Side-chain choices for a minibinder against a Saccharopolyspora E2 component

How can a helical binder cover a surface where greasy side chains lie among charged and polar ones? Burying nonpolar groups is generally favorable, but polar groups that lose their water need new partners. The target here is the dihydrolipoamide acyltransferase (E2) component of a Saccharopolyspora pyruvate/2-oxoglutarate dehydrogenase complex, possibly just one domain of it.

Target sequence: MTDLHFPWPRQDPHEPGVLARWLAADGAPVRSGTAVAEVVTDGVRRTVRASASGTLWRQGAAGEHFAAGAVIGLIE

Starting minibinder, 76 residues: PSPAERRRLQARARKLLEMIQNAIPRLDYYRGLRAALTGEEDAEERARVTAIIEEIEANKGGRERAFDETLRELNA

Structure prediction before any mutation:
Amino acid sequence: MTDLHFPWPRQDPHEPGVLARWLAADGAPVRSGTAVAEVVTDGVRRTVRASASGTLWRQGAAGEHFAAGAVIGLIE
Amino acid sequence: PSPAERRRLQARARKLLEMIQNAIPRLDYYRGLRAALTGEEDAEERARVTAIIEEIEANKGGRERAFDETLRELNA
């Protein structure tokens, strides 16, 4: 089991960002390195890639705000 | 299950429960926001918040099913 984390911003780690959208469905198989979500932090759109291969369980919903490093999903 | 399998299933159950519990205060927050959006001028925001609630609910439902299955495996 591996947590999927909201990325660290380059400038202010205390400013929350937003989960813009998921690119992979809840319960879908994903491969390590595959783009699974897009986020916006520091005014910059960033891609979150799967940290492991397995089944993605989405914790966050599109439109929610998260702090840097927050767990936004699980891959198992 | 073997002792190793039991430990793995217990860890999975704990993680799934954490994800389920994480959803509860988030749903409460967004349901509160939606309850305040009562006018025609709020229709767009109400729809946006509703979509967030529905996604959290759907993901929580999936975690609950996986949690129940994991408990059944532990008790097999």
């Amino acid at each position: 089991m591996t947590d999927l984390h909201f990325p660290w911003p380059r400038q202010d780690p205390h400013e929350p960002g937003v989960l813009a959208r998921w690119l992979a469905a809840d319960g879908a198989p994903v491969r390590s390195g595959t783009a699974v979500a897009e986020v916006v932090t520091d005014g910059v759109r960033r891609t979150v890639r799967a940290s492991a291969s397995g089944t993605l369980w989405r914790q966050g919903a599109a439109g929610e705000h998260f702090a840097a490093g927050a767990v936004i999903g699980l891959i198992e | 299950p073997s002792p190793a399998e039991r430990r793995r299933l217990q860890a999975r159950a704990r993680k799934l429960l954490e994800m389920i519990q994480n959803a509860i205060p988030r749903l409460d927050y967004y349901r509160g926001l939606r309850a305040a959006l009562t006018g025609e001028e709020d229709a767009e925001e109400r729809a946006r918040v509703t979509a967030i609630i529905e996604e959290i609910e759907a993901n929580k439902g999936g975690r609950e099913r996986a949690f129940d299955e994991t408990l059944r495996e532990l008790n097999a």

Every structure and binding effect below is computed rather than measured. Each variant applies edits to the reference, the best binder so far, which initially is the starting design.

Q: Binder R63, on helix 2, forms a salt bridge with target D26 and rests against target W57. What does R63→D do?

A: It brings a large predicted loss, and no reliable pose emerges. Aspartate probably repels target D26 and is too short to cover W57.

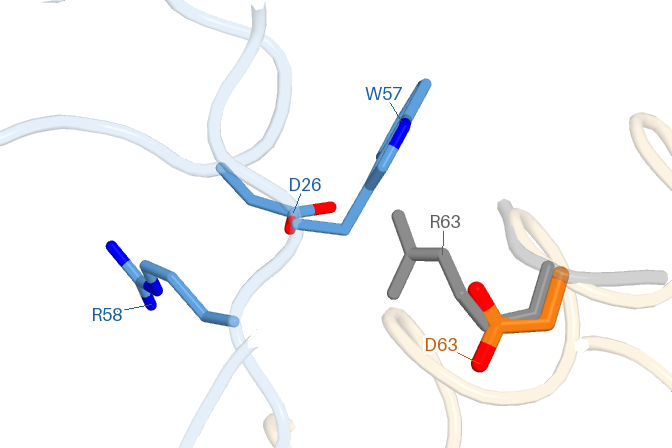
R63→D laid onto the reference pose, with the old side chain gray, the new one orange, and target D26, W57 and R58 blue. Dashes in these pictures mark polar contacts in a single prediction; a bond that most other predictions lack is treated as absent in the text.

Q: On helix 1, binder N22 hydrogen-bonds to target Q59. On helix 2, E55 pairs with target R58 and contacts A61 and the A62 backbone. How does N22→Y/E55→D fare?

A: It scores below the reference, with its placement uncertain. The shorter acid may fall short of its partners, or tyrosine may fit poorly.

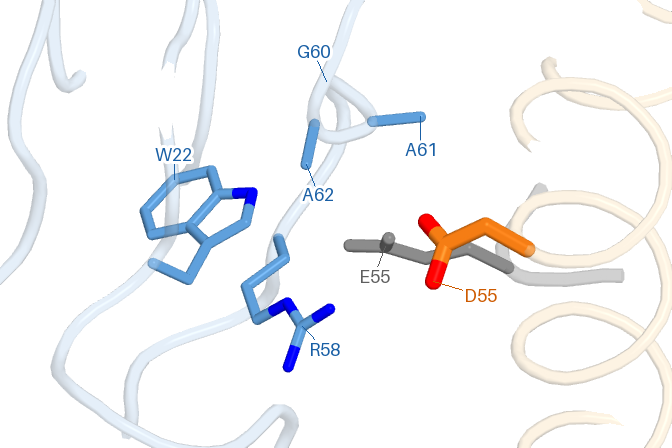
E55→D with target R58, A61 and A62.

Q: On helix 1, binder A11 grazes target M1, while R26 engages target E64 and the Q59 backbone. What follows from A11→S/R26→F?

A: The variant is predicted to bind far more weakly and has no dependable pose. Losing arginine's salt bridge and hydrogen bond is a plausible cause, though neither edit is isolated.

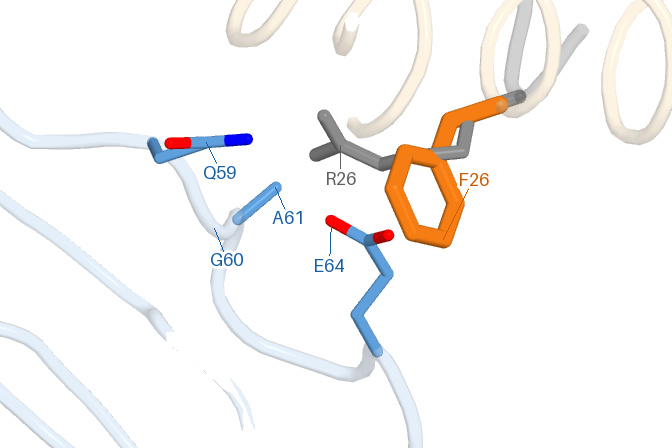
R26→F with target Q59 and E64.

Q: What if A11→L alone enlarges the binder residue that grazes target M1?

A: The score is essentially unchanged, and the edit is not kept. Leucine now lies against target M1, but this contact apparently adds little.

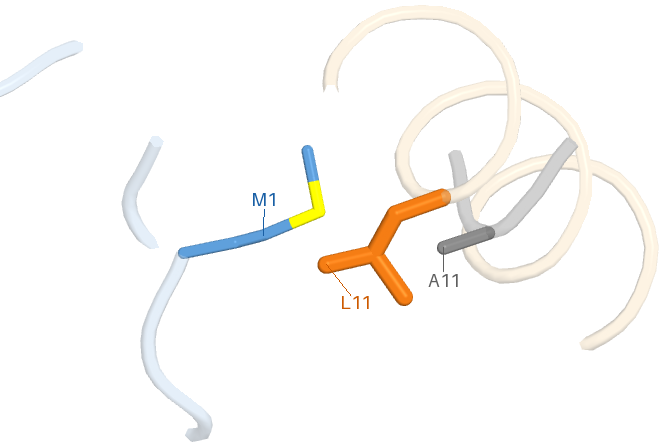
A11→L beside target M1.

Q: Binder R12, on helix 1, touches target M1 and pairs with E76. Binder I52, on helix 2, lies over target G63 and E64. How does R12→V/I52→W compare?

A: It is far inferior by the score, and its contacts are unresolved. Valine cannot form the salt bridge, and tryptophan may be too bulky.

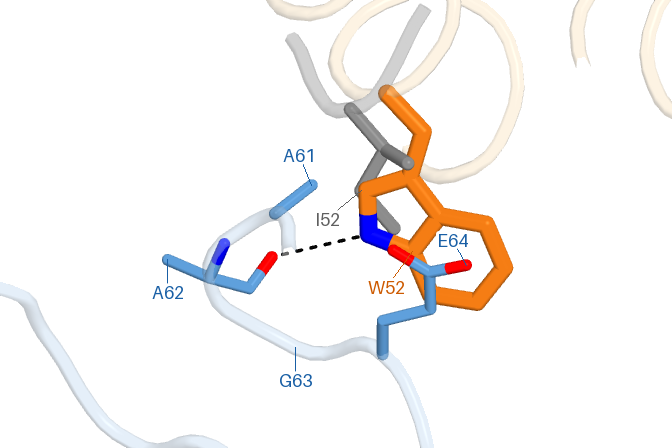
I52→W with target G63 and E64.

Q: Binder R12 and E55 pair with target E76 and R58, respectively. What comes of R12→H/E55→M?

A: A large predicted loss results, without a trustworthy pose. Methionine and a mostly neutral histidine probably replace those charges poorly.

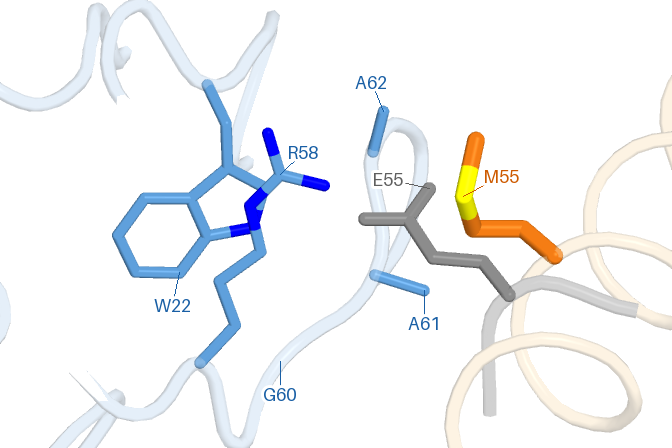
E55→M with target R58, A61 and A62.

Q: Binder N59, on helix 2, leans on target R58. Where does N59→K rank?

A: It scores far below the reference and cannot be placed reliably. A positive charge beside the target's arginine is the likely problem.

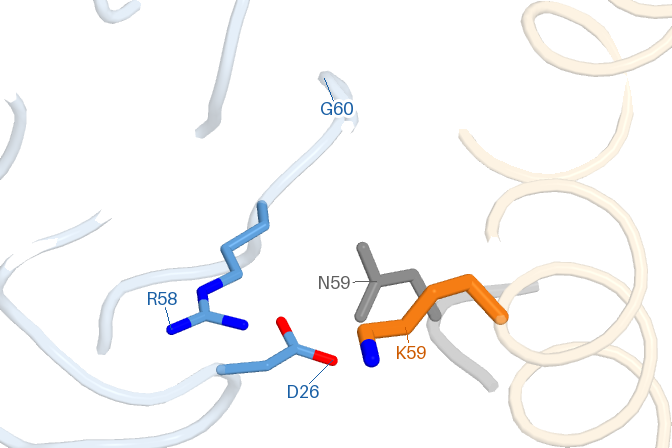
N59→K with target D26, R58 and G60.

Q: R12→E/E55→K reverses the binder charges paired with target E76 and R58. What is the effect?

A: Predicted binding is much weaker, and no clear pose is found. Both edits presumably turn attraction into repulsion.

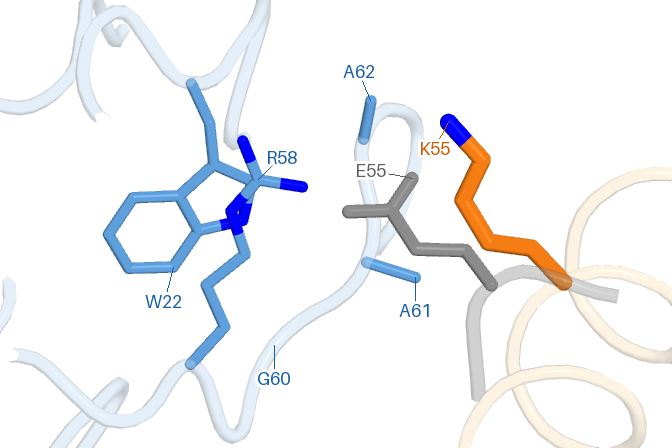
E55→K with target R58, A61 and A62.

Q: Binder Y30, on helix 1, lies against target E64 and hydrogen-bonds to it. What does Y30→F do?

A: The predicted loss is large, and the pose becomes uncertain. Only the hydroxyl is removed, which suggests that this reference needs a polar group facing the acid.

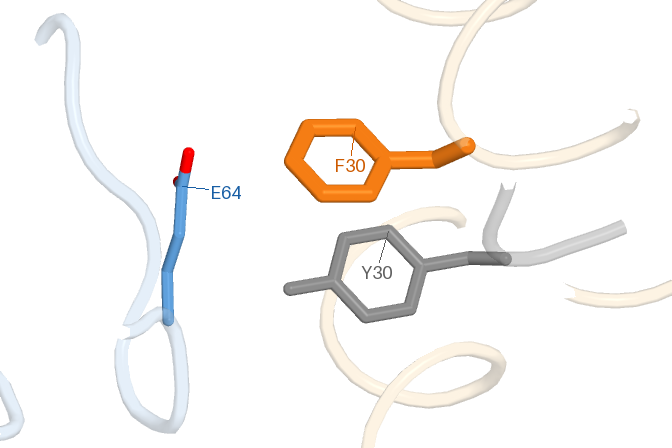
Y30→F beside target E64.

Q: Binder A23, on helix 1, makes no lasting contact with the target. How does A23→F fare?

A: It is predicted to bind more tightly and becomes the reference. The ring settles against target Q59, and the added buried surface probably outweighs the loss of binder R12's contact with target M1 and binder K15's salt bridge to target D3.

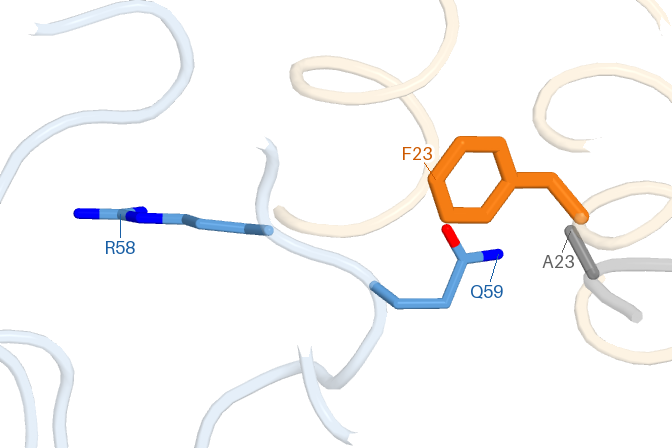
A23→F with target R58 and Q59.

Q: In this reference, binder R12 pairs with target E76, and binder E55 contacts target W22, R58, A61 and A62. What about R12→P/E55→R?

A: It is inferior by the score. Proline only brushes target E76, arginine retains only target A62, and binder N59 leaves target D26. Lost salt bridges and proline's strain on the helix may both contribute.

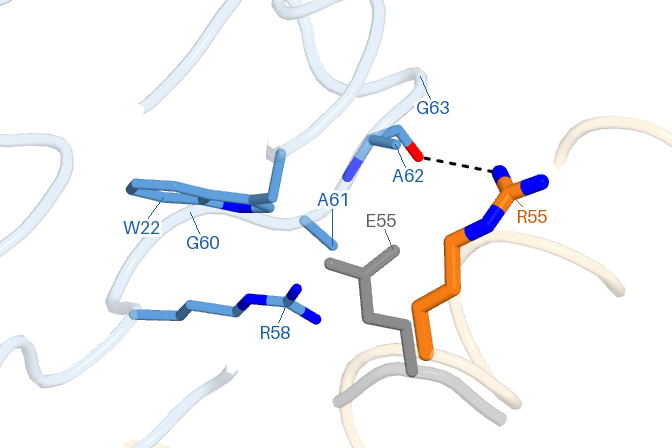
E55→R with target W22, R58 and A62.

Q: Binder Y30 hydrogen-bonds to target E64, and binder A66, on helix 2, touches target W57. How does Y30→K/A66→V compare?

A: It scores far below the reference, with no convincing pose. Flexible lysine may replace the ring poorly despite its complementary charge, or valine may crowd target W57.

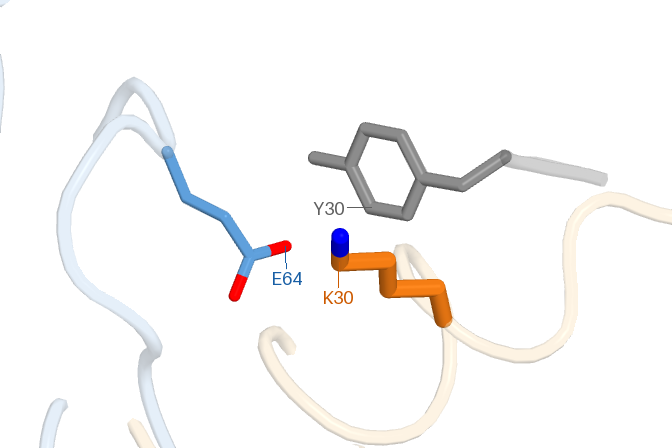
Y30→K laid onto the reference pose, beside target E64.

Q: Binder F23 covers target Q59. What happens with F23→S?

A: There is a large predicted loss. Serine finds no stable partner, and binder N59 parts from target R58. Like alanine, serine seems too small to reach across.

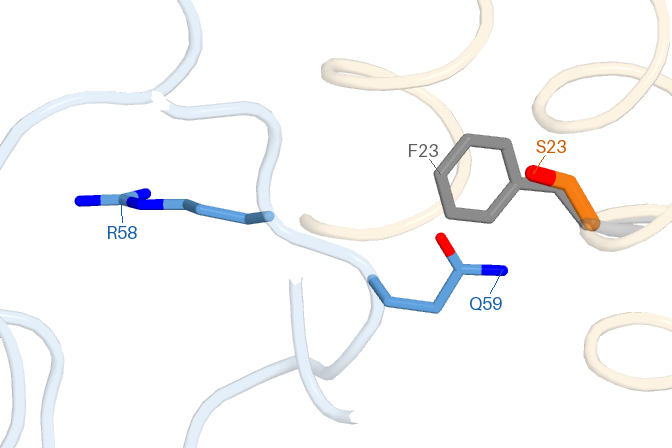
F23→S with target R58 and Q59.

Q: Binder K15, on helix 1, touches target M1, while binder E55 contacts target W22, R58, A61 and A62. Where does K15→Y/E55→T rank?

A: It is predicted to bind more weakly. Tyrosine still meets target M1, but threonine keeps only A61. Binder N59 and A66 also lose packing, so a loosened helix 2 may be responsible.

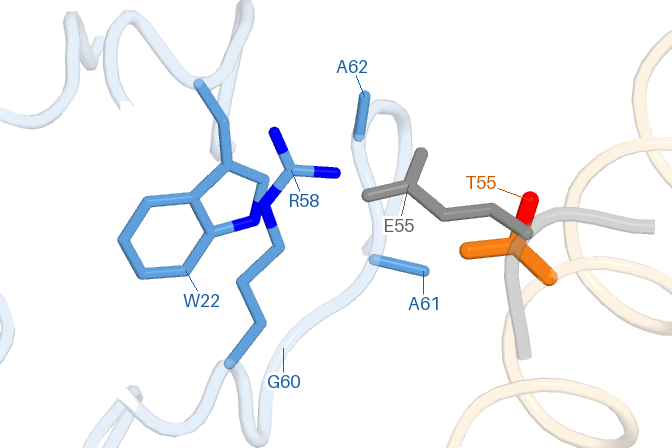
E55→T with target W22, R58 and A61.

Q: Binder Y30 offers target E64 both a ring and a hydrogen bond. What does Y30→W do?

A: It scores below the reference. Tryptophan preserves both interactions, and binder I56 gains contact with target A61, so the contacts do not explain the result.

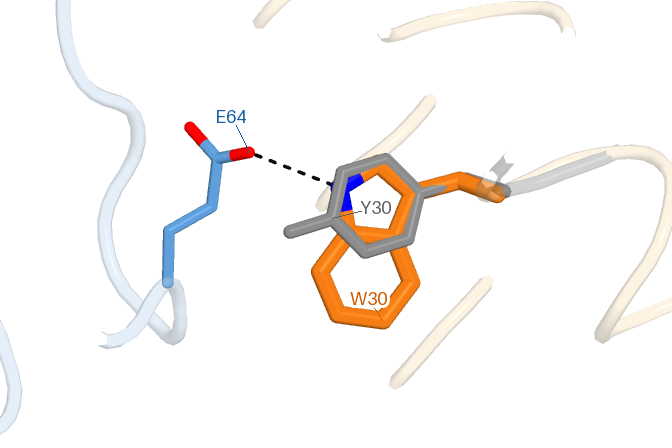
Y30→W beside target E64.

Q: Binder R12 pairs with target E76, and binder R63 engages target D26, W57 and the R58 backbone. What follows from R12→K/R63→F?

A: The variant is superior by the score, and both edits enter the reference. Lysine keeps the salt bridge and reaches target M1, while phenylalanine nestles against target W57, R58 and L74. Elsewhere, binder K15 regains target D3, and binder Y30 loses its hydrogen bond. Nonpolar burial may more than repay the lost pairing with target D26, but neither edit can take sole credit.

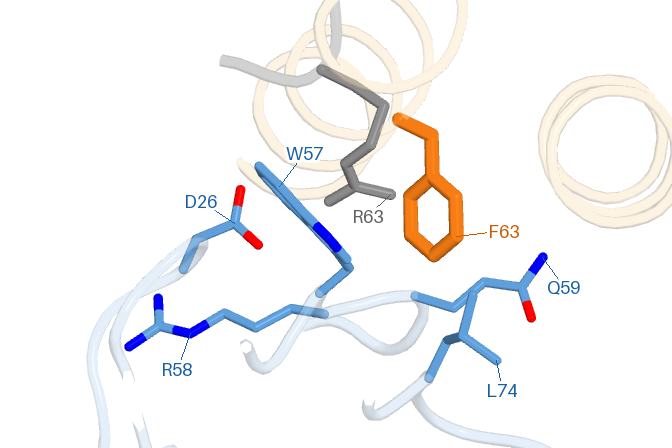
R63→F with target D26, W57, R58 and L74.

Q: Binder K12 contacts target M1 and E76, and binder L16, on helix 1, skims target L74. How does K12→R/L16→F fare?

A: It yields a predicted gain and becomes the reference. Arginine keeps the pairing with target E76, and phenylalanine spreads over target W57, L74 and E76. The ring plausibly fills space that leucine leaves open, although the restored arginine may also help.

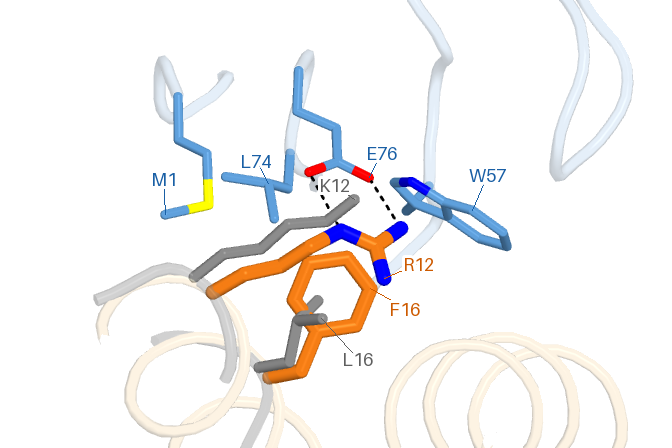
K12→R/L16→F with target M1, W57, L74 and E76.

Q: Binder M19, on helix 1, lies against target Q59 and V71, with a backbone hydrogen bond to Q59. Binder F23 also covers that glutamine. What comes of M19→T/F23→N?

A: It is predicted to bind far more weakly. Threonine scarcely reaches target Q59, and asparagine holds no contact. Although binder Y30 recovers its hydrogen bond, these smaller polar residues probably leave too much surface uncovered.

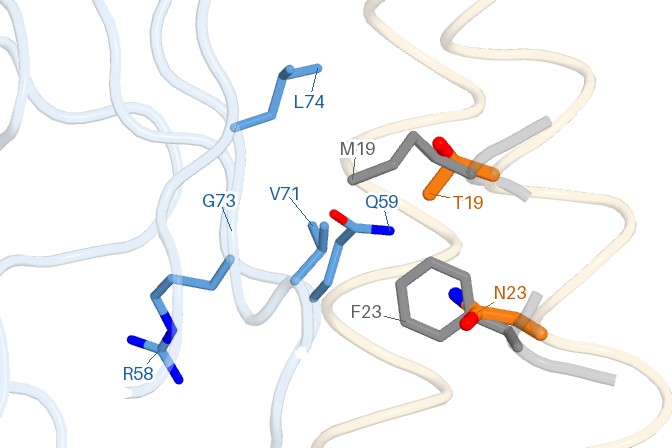
M19→T/F23→N with target Q59 and V71.

The best design overall carries L16→F/A23→F/R63→F. It scores far above the start, and its interface is predicted with confidence.

Final sequence: PSPAERRRLQARARKFLEMIQNFIPRLDYYRGLRAALTGEEDAEERARVTAIIEEIEANKGGFERAFDETLRELNA

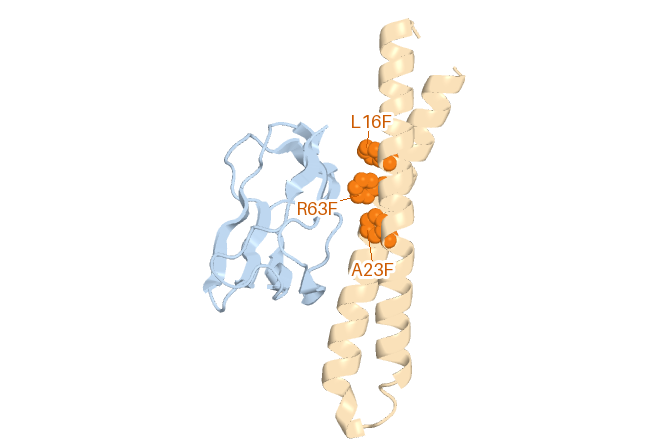
The final complex, with the target pale blue, the binder pale orange and side chains that differ from the start as orange spheres.

The predictions favor aromatic packing flanked by complementary charges. Binder F16 and F63 cover target W57 and L74, while binder M19 and F23 cover target Q59. Of the added rings, only F23 is tested alone. Around them, positive residues at binder positions 12, 15 and 26 pair with target E76, D3 and E64, respectively.

The predictions also favor keeping tyrosine at binder position 30 and neutral asparagine at 59. Evidence from combined edits suggests retaining isoleucine at 52, glutamate at 55 and alanine at 66. They disfavor placing like charges together, as with an acid at binder position 63 or lysine at 59, and shrinking the nonpolar side chains over target Q59 into small polar ones.